# Fitting an antibody to a helical DUF465 protein

The surface this antibody covers is helical, with charged side chains of both signs lying beside small nonpolar patches. It belongs to a DUF465 domain-containing protein from Alphaproteobacteria. Every structure here is computed, and every statement about binding comes from a prediction of the interface, never from a measurement.

Target sequence: MTDERTQCLAHSRHYCADRLVEVKDEIARFQDESHALKAKLETAADEAALSLIRRRRRFLGRRLEELKAERAALATELEASTLQLSTPAKLPEATGVRQ

Starting antibody Fv: VH: EVQLVQSGAEVKKPGESLRISCKGSGYDFIYYYISWVRQMPGKGLEWMGRILPIDSNTNYSPSFQGHVTLSADKSISTAYLQWSSLKASDTAIYYCARRNPSPRLPRYSWGQGTLVTVSS VL: DIQMTQSPSSLSASVGDRVTITCRASQSVLMILNWYQQKPGKAPKLLIYAAIGLQSGVPSRFSGRLSGTDFTLTISSLQPEDFATYYCQQYLNPPYTFGQGTKVEIK

Co-folded model of the target and the binder:
């Protein structure tokens, strides 16, 4: 594998790390919003207001499901990259002893 | 250029209230988290919390929850850190900081720090 | 909370020396780790992001590496301007904790 390919992998993992931070922030914000809207459902008396709140919460639920799936995929990629980038000295030593 | 400019040094007594500021420029202020970091004299950096100005979404470190309040004024692109009742142990330098998502900018911009001295 | 244990707390080295500072996370942080330099009276300055990414404008003598939850900052040839305190920070999960710091003194 060339130095260019290794640097491309490292650059791609910078993007994954940045995106994971963004996704986690979005999840936290949408969870907070959904929680606040649940509290409003318990106290609202206006049927029009209740309908809008329920619609927004359904949207947040779908969006959260998508974001959580993306978070899991990014975490899996970063976990694999952490292994790949951090194991050459340890893996060859252990393998070299057995080889 | 992204800049964070903090308010000037403060000398206060225990029990007094205080609000210090961090004004952001060179970016669209309301869409980015502002974090606050404490550094006590001779000590390391401590993350205090953050706020997203557009909706005031706020996270606090457990160590600071209930002791400080983070807020923002969107109309003047300014974030605030405030105490309702200062303690002598609040003596420290306080920094604001922002992560920049653009690869063309430094990944973080820091304010210059605000020294807060709380003594009798 | 994720604890960041940094070592050594201080070191003395000569200009030209190779310096290595380590930071251990109490649990996985998935490469979501920054290294900062702070000089007296100044705000911290980002050196390394995402464990291995060199911040624009930072000299190439600075590099980051990782092995599991162990992270290292290396200065390949110490310069007089590198006299400072260095901090790691995880930014995966709030609170976004810092290591205790490593003071680098020039002999």
């Amino acid at each position: 594998m060339t130095d260019e390919r290794t640097q491309c992998l490292a650059h791609s993992r910078h993007y994954c790390a940045d995106r994971l931070v963004e996704v986690k922030d979005e999840i936290a914000r949408f969870q907070d919003e959904s929680h606040a809207l649940k509290a409003k459902l318990e106290t609202a008396a206006d049927e029009a207001a209740l309908s809008l709140i329920r619609r927004r919460r359904r949207f947040l639920g779908r969006r959260l499901e998508e974001l959580k799936a993306e978070r899991a995929a990014l975490a899996t990629e970063l976990e694999a990259s952490t292994l790949q980038l951090s194991t050459p000295a340890k893996l060859p030593e252990a393998t070299g002893v057995r080889q | 250029e992204v800049q964070l400019v903090q308010s000037g040094a403060e000398v206060k007594k225990p029990g007094e209230s205080l609000r210090i500021s961090c004004k952001g420029s060179g970016y669209d202020f309301i869409y980015y988290y502002i974090s606050w970091v404490r550094q006590m004299p001779g000590k390391g950096l401590e993350w205090m919390g953050r706020i997203l100005p557009i909706d005031s979404n706020t996270n606090y470190s457990p160590s600071f929850q209930g002791h400080v309040t983070l807020s923002a004024d969107k109309s003047i692109s300014t974030a605030y850190l405030q105490w309702s009742s200062l303690k002598a142990s609040d003596t420290a330098i306080y920094y604001c900081a922002r992560r920049n998502p653009s690869p063309r900018l430094p990944r973080y911009s820091w304010g210059q720090g605000t020294l807060v001295t709380v003594s009798s | 909370d994720i604890q960041m244990t940094q070592s050594p707390s201080s070191l003395s080295a000569s200009v030209g020396d190779r310096v290595t500072i380590t930071c251990r996370a109490s649990q996985s942080v998935l490469m979501i780790l920054n290294w900062y330099q702070q000089k007296p009276g100044k705000a911290p300055k980002l050196l390394i992001y995402a464990a291995i990414g060199l911040q624009s404008g930072v000299p190439s003598r600075f590099s980051g590496r990782l092995s599991g939850t162990d992270f290292t900052l290396t200065i390949s040839s110490l310069q007089p301007e590198d006299f400072a305190t260095y901090y790691c920070q995880q930014y995966l999960n709030p609170p976004y904790t810092f290591g205790q710091g490593t003071k680098v003194e020039i002999k």

Residues are numbered sequentially along each chain. The heavy chain initially meets target Asp18, Asp25, Arg29 and Asp32, while the light chain covers parts of the stretches Arg13 to Lys24 and Ala75 to Leu85. Each round is compared with the baseline, the best design so far.

## Round 1

What does the heavy-chain replacement Leu52Tyr do in CDR-H2? Predicted affinity increases, and Tyr52 joins the baseline. Both side chains rest against target Arg29, but a flat ring may suit arginine's guanidinium group better. Heavy-chain Tyr33 also gains a hydrogen bond to Arg29.

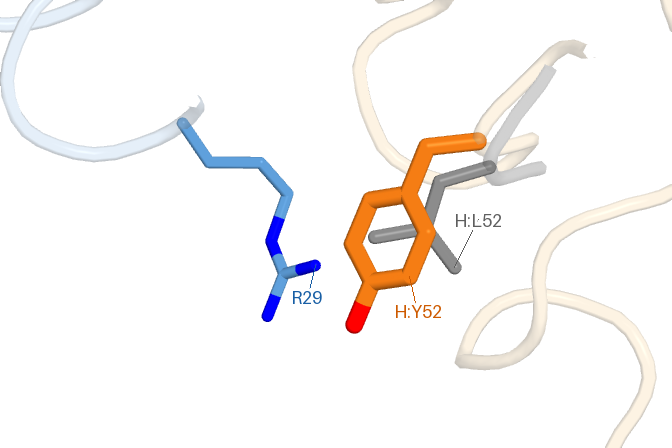
Heavy-chain Leu52Tyr beside target Arg29, with the old side chain gray, the new one orange and the target blue. Each close-up shows one of several predicted models, with close polar atoms joined by dashes; some don't hold up in repeat predictions, and the text doesn't count them.

## Round 2

Does light-chain Ile32Val, in CDR-L1, matter? Predicted affinity holds about steady, so isoleucine stays. It lies against target Ala17, whereas the shorter valine only grazes Ala17, Leu20 and Val21. That snugger fit apparently contributes little.

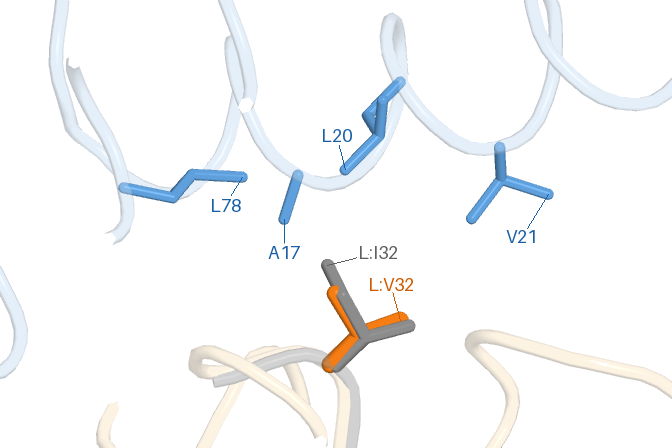
Light-chain Ile32Val near target Ala17, Leu20, Val21 and Leu78.

## Round 3

How does heavy-chain Arg107His fare in CDR-H3? It decreases predicted affinity, and arginine remains. The salt bridge to target Asp18 dwindles to a faint contact and the pose shifts, probably because histidine is shorter and mostly uncharged.

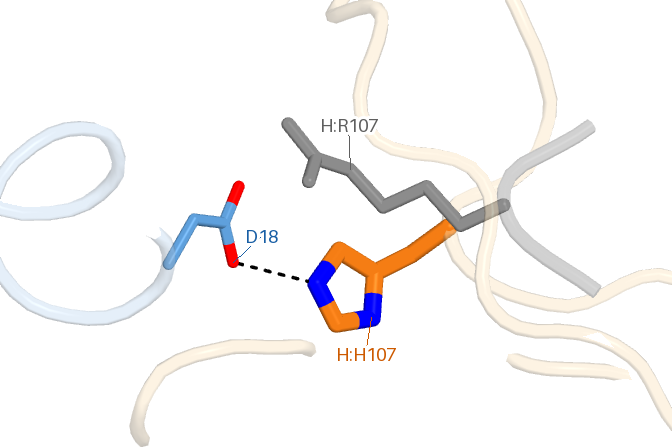
Heavy-chain Arg107His beside target Asp18.

## Round 4

What follows from light-chain Ile52Asp in CDR-L2? An increase in predicted affinity brings Asp52 into the baseline. Isoleucine leans on target Leu85; aspartate instead forms a salt bridge with Arg13 and a hydrogen bond with His14. These seem to outweigh two further losses: heavy-chain Arg99's bridge to target Asp18 and light-chain Met31's contact with Leu85.

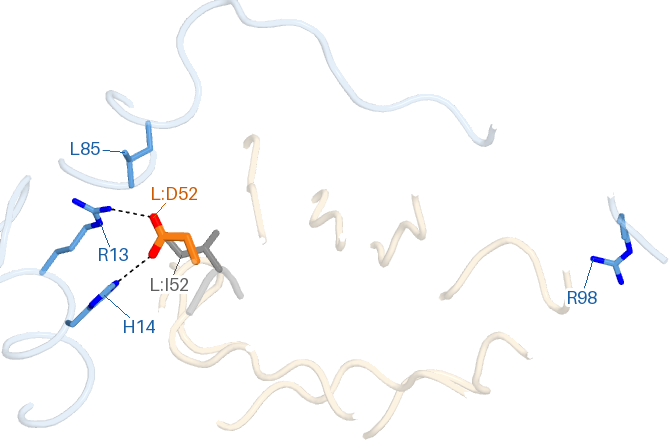
Light-chain Ile52Asp with target Arg13, His14 and Leu85.

## Round 5

What about light-chain Met31Trp in CDR-L1? Predicted affinity barely moves, and methionine is kept. Tryptophan retains the contacts with target Arg13 and Leu78, reaches Ser81 and Thr82, and hydrogen-bonds to Thr82 and the Leu78 backbone. However, the pose shifts, and the light-chain framework loses contacts with target Thr82, Leu85 and Ser86. The gains and losses may cancel.

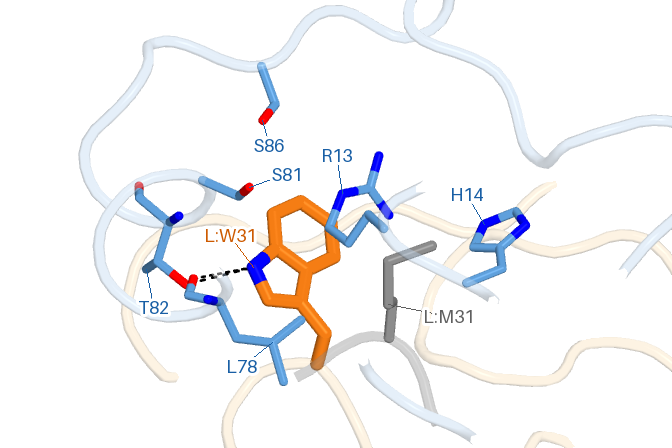
Light-chain Met31Trp among target Arg13, Leu78, Ser81 and Thr82.

## Round 6

What happens with heavy-chain Tyr52Phe? Predicted affinity is essentially unchanged, and tyrosine stays. Phenylalanine lacks the hydroxyl yet still sits against target Arg29, suggesting that the ring is the useful part.

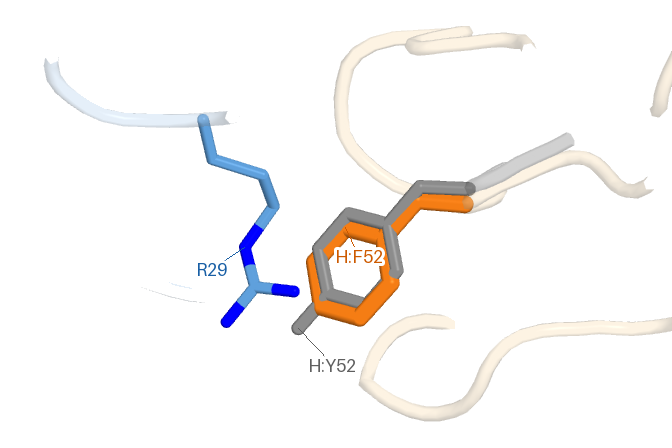
Heavy-chain Tyr52Phe beside target Arg29.

## Round 7

Where does light-chain Asp52Gln lead? Predicted affinity decreases, so aspartate remains. Glutamine settles against target Leu85, giving up the bonds to Arg13 and His14. Polarity alone seems insufficient here without the short, negatively charged side chain.

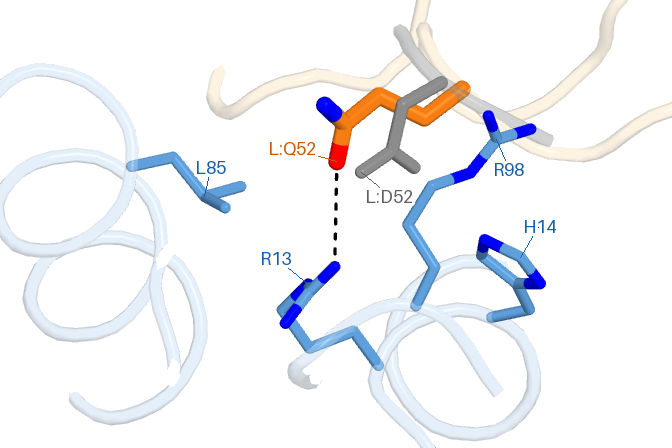
Light-chain Asp52Gln with target Arg13, His14 and Leu85.

## Round 8

What is the effect of heavy-chain Arg50Leu in CDR-H2? The replacement decreases predicted affinity and is dropped. Arginine forms a salt bridge with target Asp25, while the shorter, neutral leucine makes no lasting contact. New light-chain contacts with target His14 and Leu85 apparently cannot compensate.

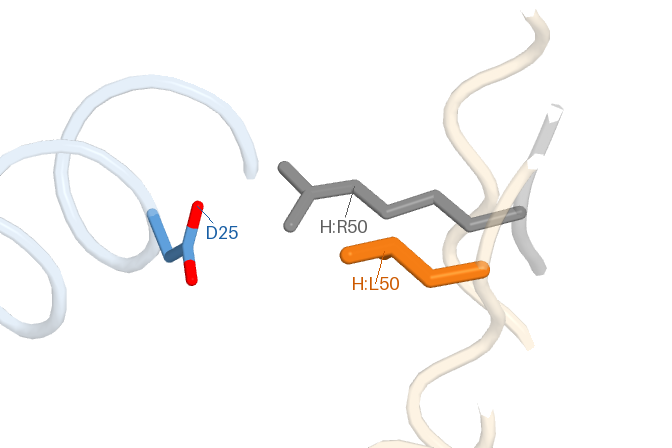
Heavy-chain Arg50Leu near target Asp25.

## Round 9

And heavy-chain Arg50Trp? Predicted affinity decreases sharply, leaving arginine in place. Tryptophan hydrogen-bonds to target Asp25 and presses against both it and Arg29. Heavy-chain Asp55 even gains a salt bridge to Arg29. Losing the charge opposite Asp25 plausibly hurts both replacements at position 50, though the contacts do not explain why tryptophan fares worse.

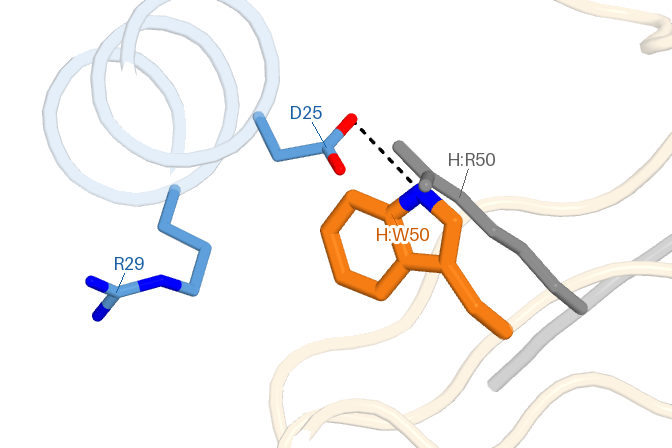
Heavy-chain Arg50Trp with target Asp25 and Arg29.

## Round 10

How does the design respond to light-chain Asp52Pro? There is a large decrease in predicted affinity, and aspartate is retained. Proline only brushes target His14 and Leu85, and the bridge to Arg13 disappears. Its rigid ring may also strain the loop. Heavy-chain Arg99 regains its bridge to target Asp18, but this does not rescue the design.

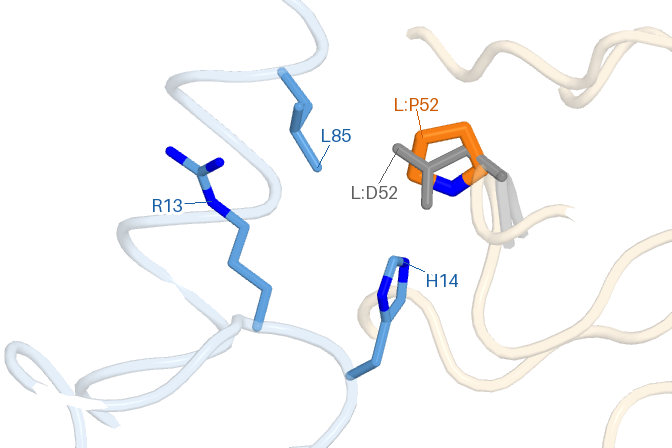
Light-chain Asp52Pro with target Arg13, His14 and Leu85.

## Round 11

What does light-chain Tyr91Asp do in CDR-L3? Predicted affinity decreases steeply, so tyrosine stays. Its ring covers target Val21, which aspartate hardly reaches. Putting a charge beside this nonpolar patch probably adds to the cost of the lost packing.

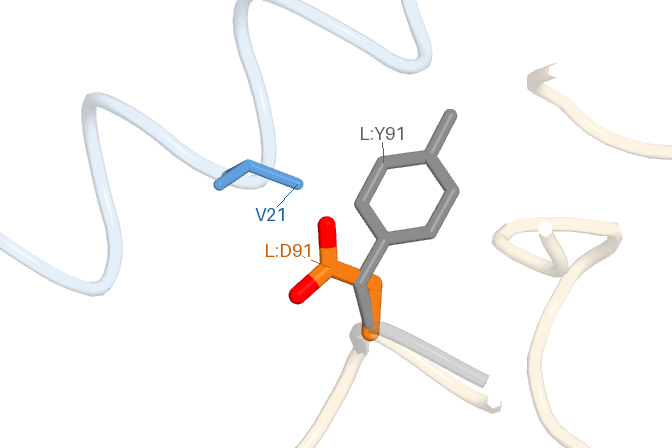
Light-chain Tyr91Asp beside target Val21.

## Round 12

What comes of combining heavy-chain Tyr52Leu with light-chain Leu30Gly in CDR-L1? Together they decrease predicted affinity, and neither is kept. Leucine at 52 still touches target Arg29, but heavy-chain Tyr33 stops packing there, and heavy-chain Asp55 sits near the like-charged target Asp32. Glycine gives up Leu30's contacts with target Ala75, Leu78 and Glu79. Since the heavy-chain change undoes round 1, glycine's own share is uncertain.

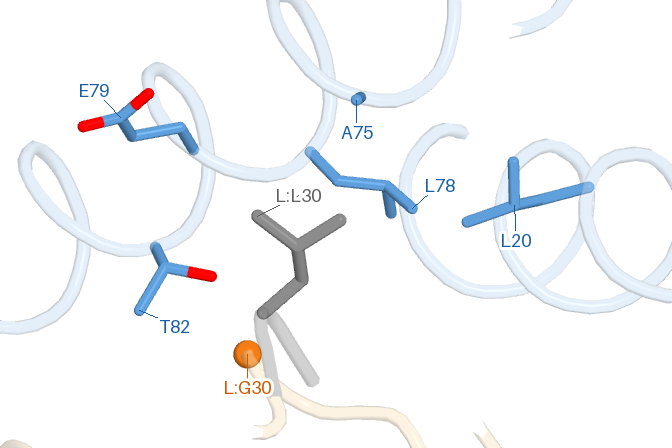
Light-chain Leu30Gly near target Leu20, Ala75, Leu78 and Glu79.

## Round 13

How do light-chain Leu30Tyr and Tyr96Arg, in CDR-L1 and CDR-L3, fare together? Predicted affinity increases, and both enter the baseline. Tyr30 keeps leucine's contacts with target Ala75, Leu78 and Glu79 and extends to Leu20. Arg96 turns a glancing contact with target Asp25 into a salt bridge. Broader packing and charge pairing are both plausible causes, and this round cannot separate them.

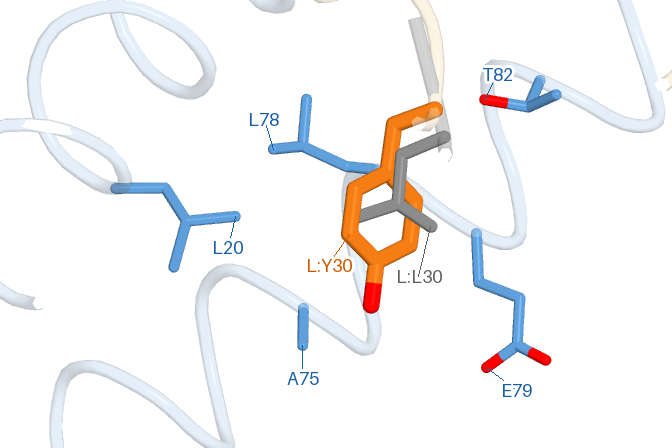
Light-chain Leu30Tyr among target Leu20, Ala75, Leu78 and Glu79.

## Round 14

Does light-chain Asn93Gln, in CDR-L3, make a difference? Predicted affinity stays level, and asparagine remains. Either amide hydrogen-bonds to target Lys24, whose flexible side chain can presumably accommodate the extra length.

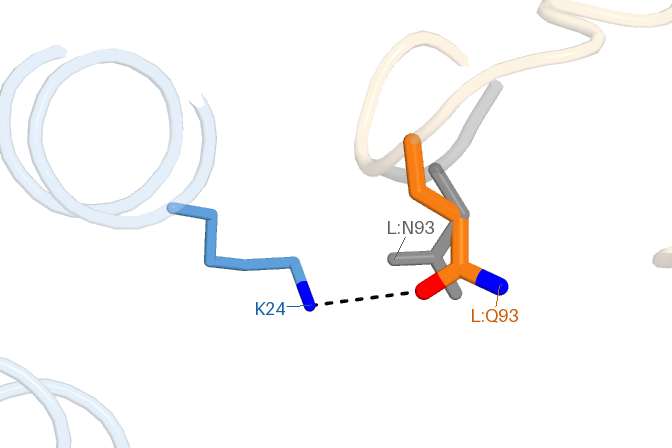
Light-chain Asn93Gln beside target Lys24.

## Round 15

What results from heavy-chain Tyr33His in CDR-H1 with light-chain Leu92Phe in CDR-L3? The pair decreases predicted affinity and is set aside. Tyr33 lies against target Asp25 and Arg29 and hydrogen-bonds to the latter; histidine merely skims Asp25. Heavy-chain Arg50 also loses its bridge to Asp25. Phe92 rests on target Lys24 as leucine does, so the heavy-chain change is the likelier cause, although neither is tested alone.

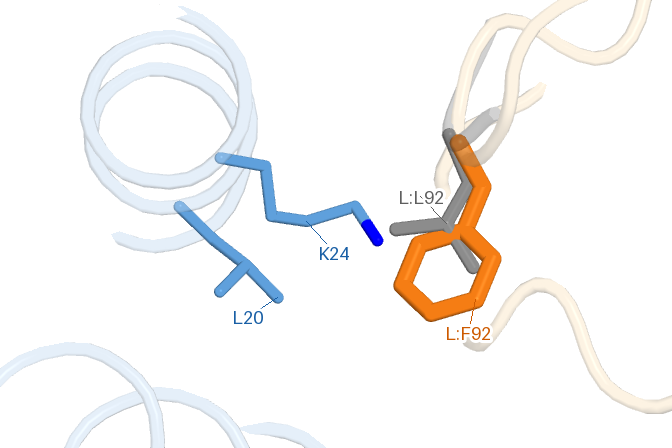
Light-chain Leu92Phe near target Leu20 and Lys24.

## Round 16

How does heavy-chain Tyr52Phe behave in the current baseline? Again predicted affinity is about the same, and tyrosine is kept. Both rings lie against target Arg29, supporting the inference that the hydroxyl is dispensable.

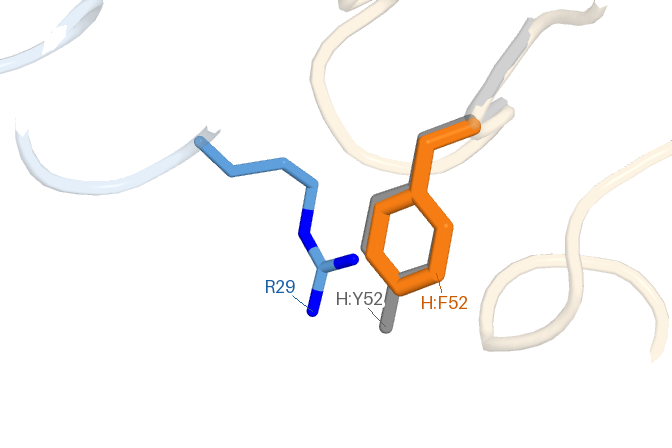
Heavy-chain Tyr52Phe beside target Arg29.

## Round 17

What does heavy-chain Asp55Tyr bring to CDR-H2? No appreciable change in predicted affinity follows, so aspartate stays. In this baseline it only grazes target Arg29, and tyrosine finds no stable partner. There seems to be little to lose here.

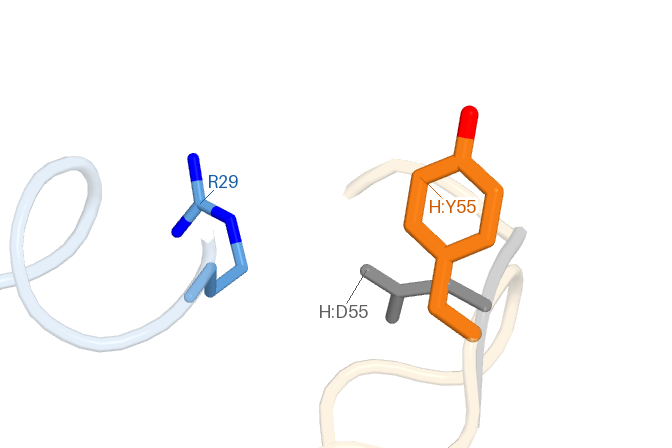
Heavy-chain Asp55Tyr near target Arg29.

## What the target wants

The best design is the baseline from round 13, carrying heavy-chain Leu52Tyr and light-chain Leu30Tyr, Ile52Asp and Tyr96Arg. Its predicted affinity is far above that of the start, and its interface is modelled with confidence.

Final antibody Fv: VH: EVQLVQSGAEVKKPGESLRISCKGSGYDFIYYYISWVRQMPGKGLEWMGRIYPIDSNTNYSPSFQGHVTLSADKSISTAYLQWSSLKASDTAIYYCARRNPSPRLPRYSWGQGTLVTVSS VL: DIQMTQSPSSLSASVGDRVTITCRASQSVYMILNWYQQKPGKAPKLLIYAADGLQSGVPSRFSGRLSGTDFTLTISSLQPEDFATYYCQQYLNPPRTFGQGTKVEIK

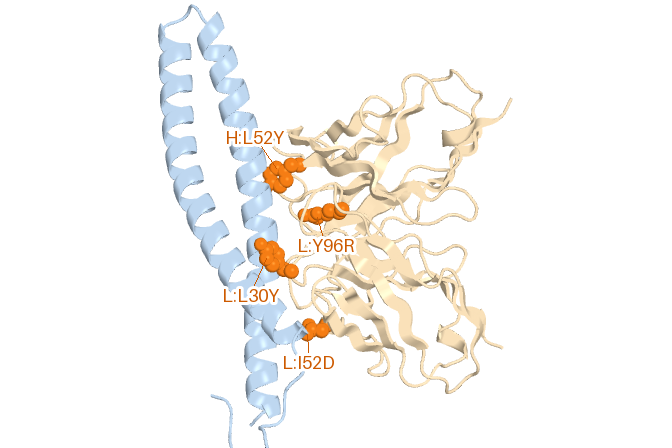
The final complex, with the target pale blue, the antibody pale orange and the side chains that differ from the start as orange spheres.

The predictions favor opposite charges at three sites. Target Asp18 pairs with heavy-chain Arg107 and Arg99, and target Asp25 with heavy-chain Arg50 and light-chain Arg96. Target Arg13 and neighboring His14 are best served, among the residues tried, by aspartate at light-chain 52.

They also favor aromatic rings: tyrosine or phenylalanine at heavy-chain 52 against target Arg29, and tyrosine at light-chain 91 over target Val21. Heavy-chain Tyr33 and light-chain Tyr30 look useful too, although they, like Arg96, are tested only in pairs. Light-chain 31, 32 and 93 and heavy-chain 55 tolerate the replacements tried.

The predictions argue against neutralizing heavy-chain Arg50, heavy-chain Arg107 or light-chain Asp52, against placing an acid beside target Val21, and against adding bulk merely to make more contacts.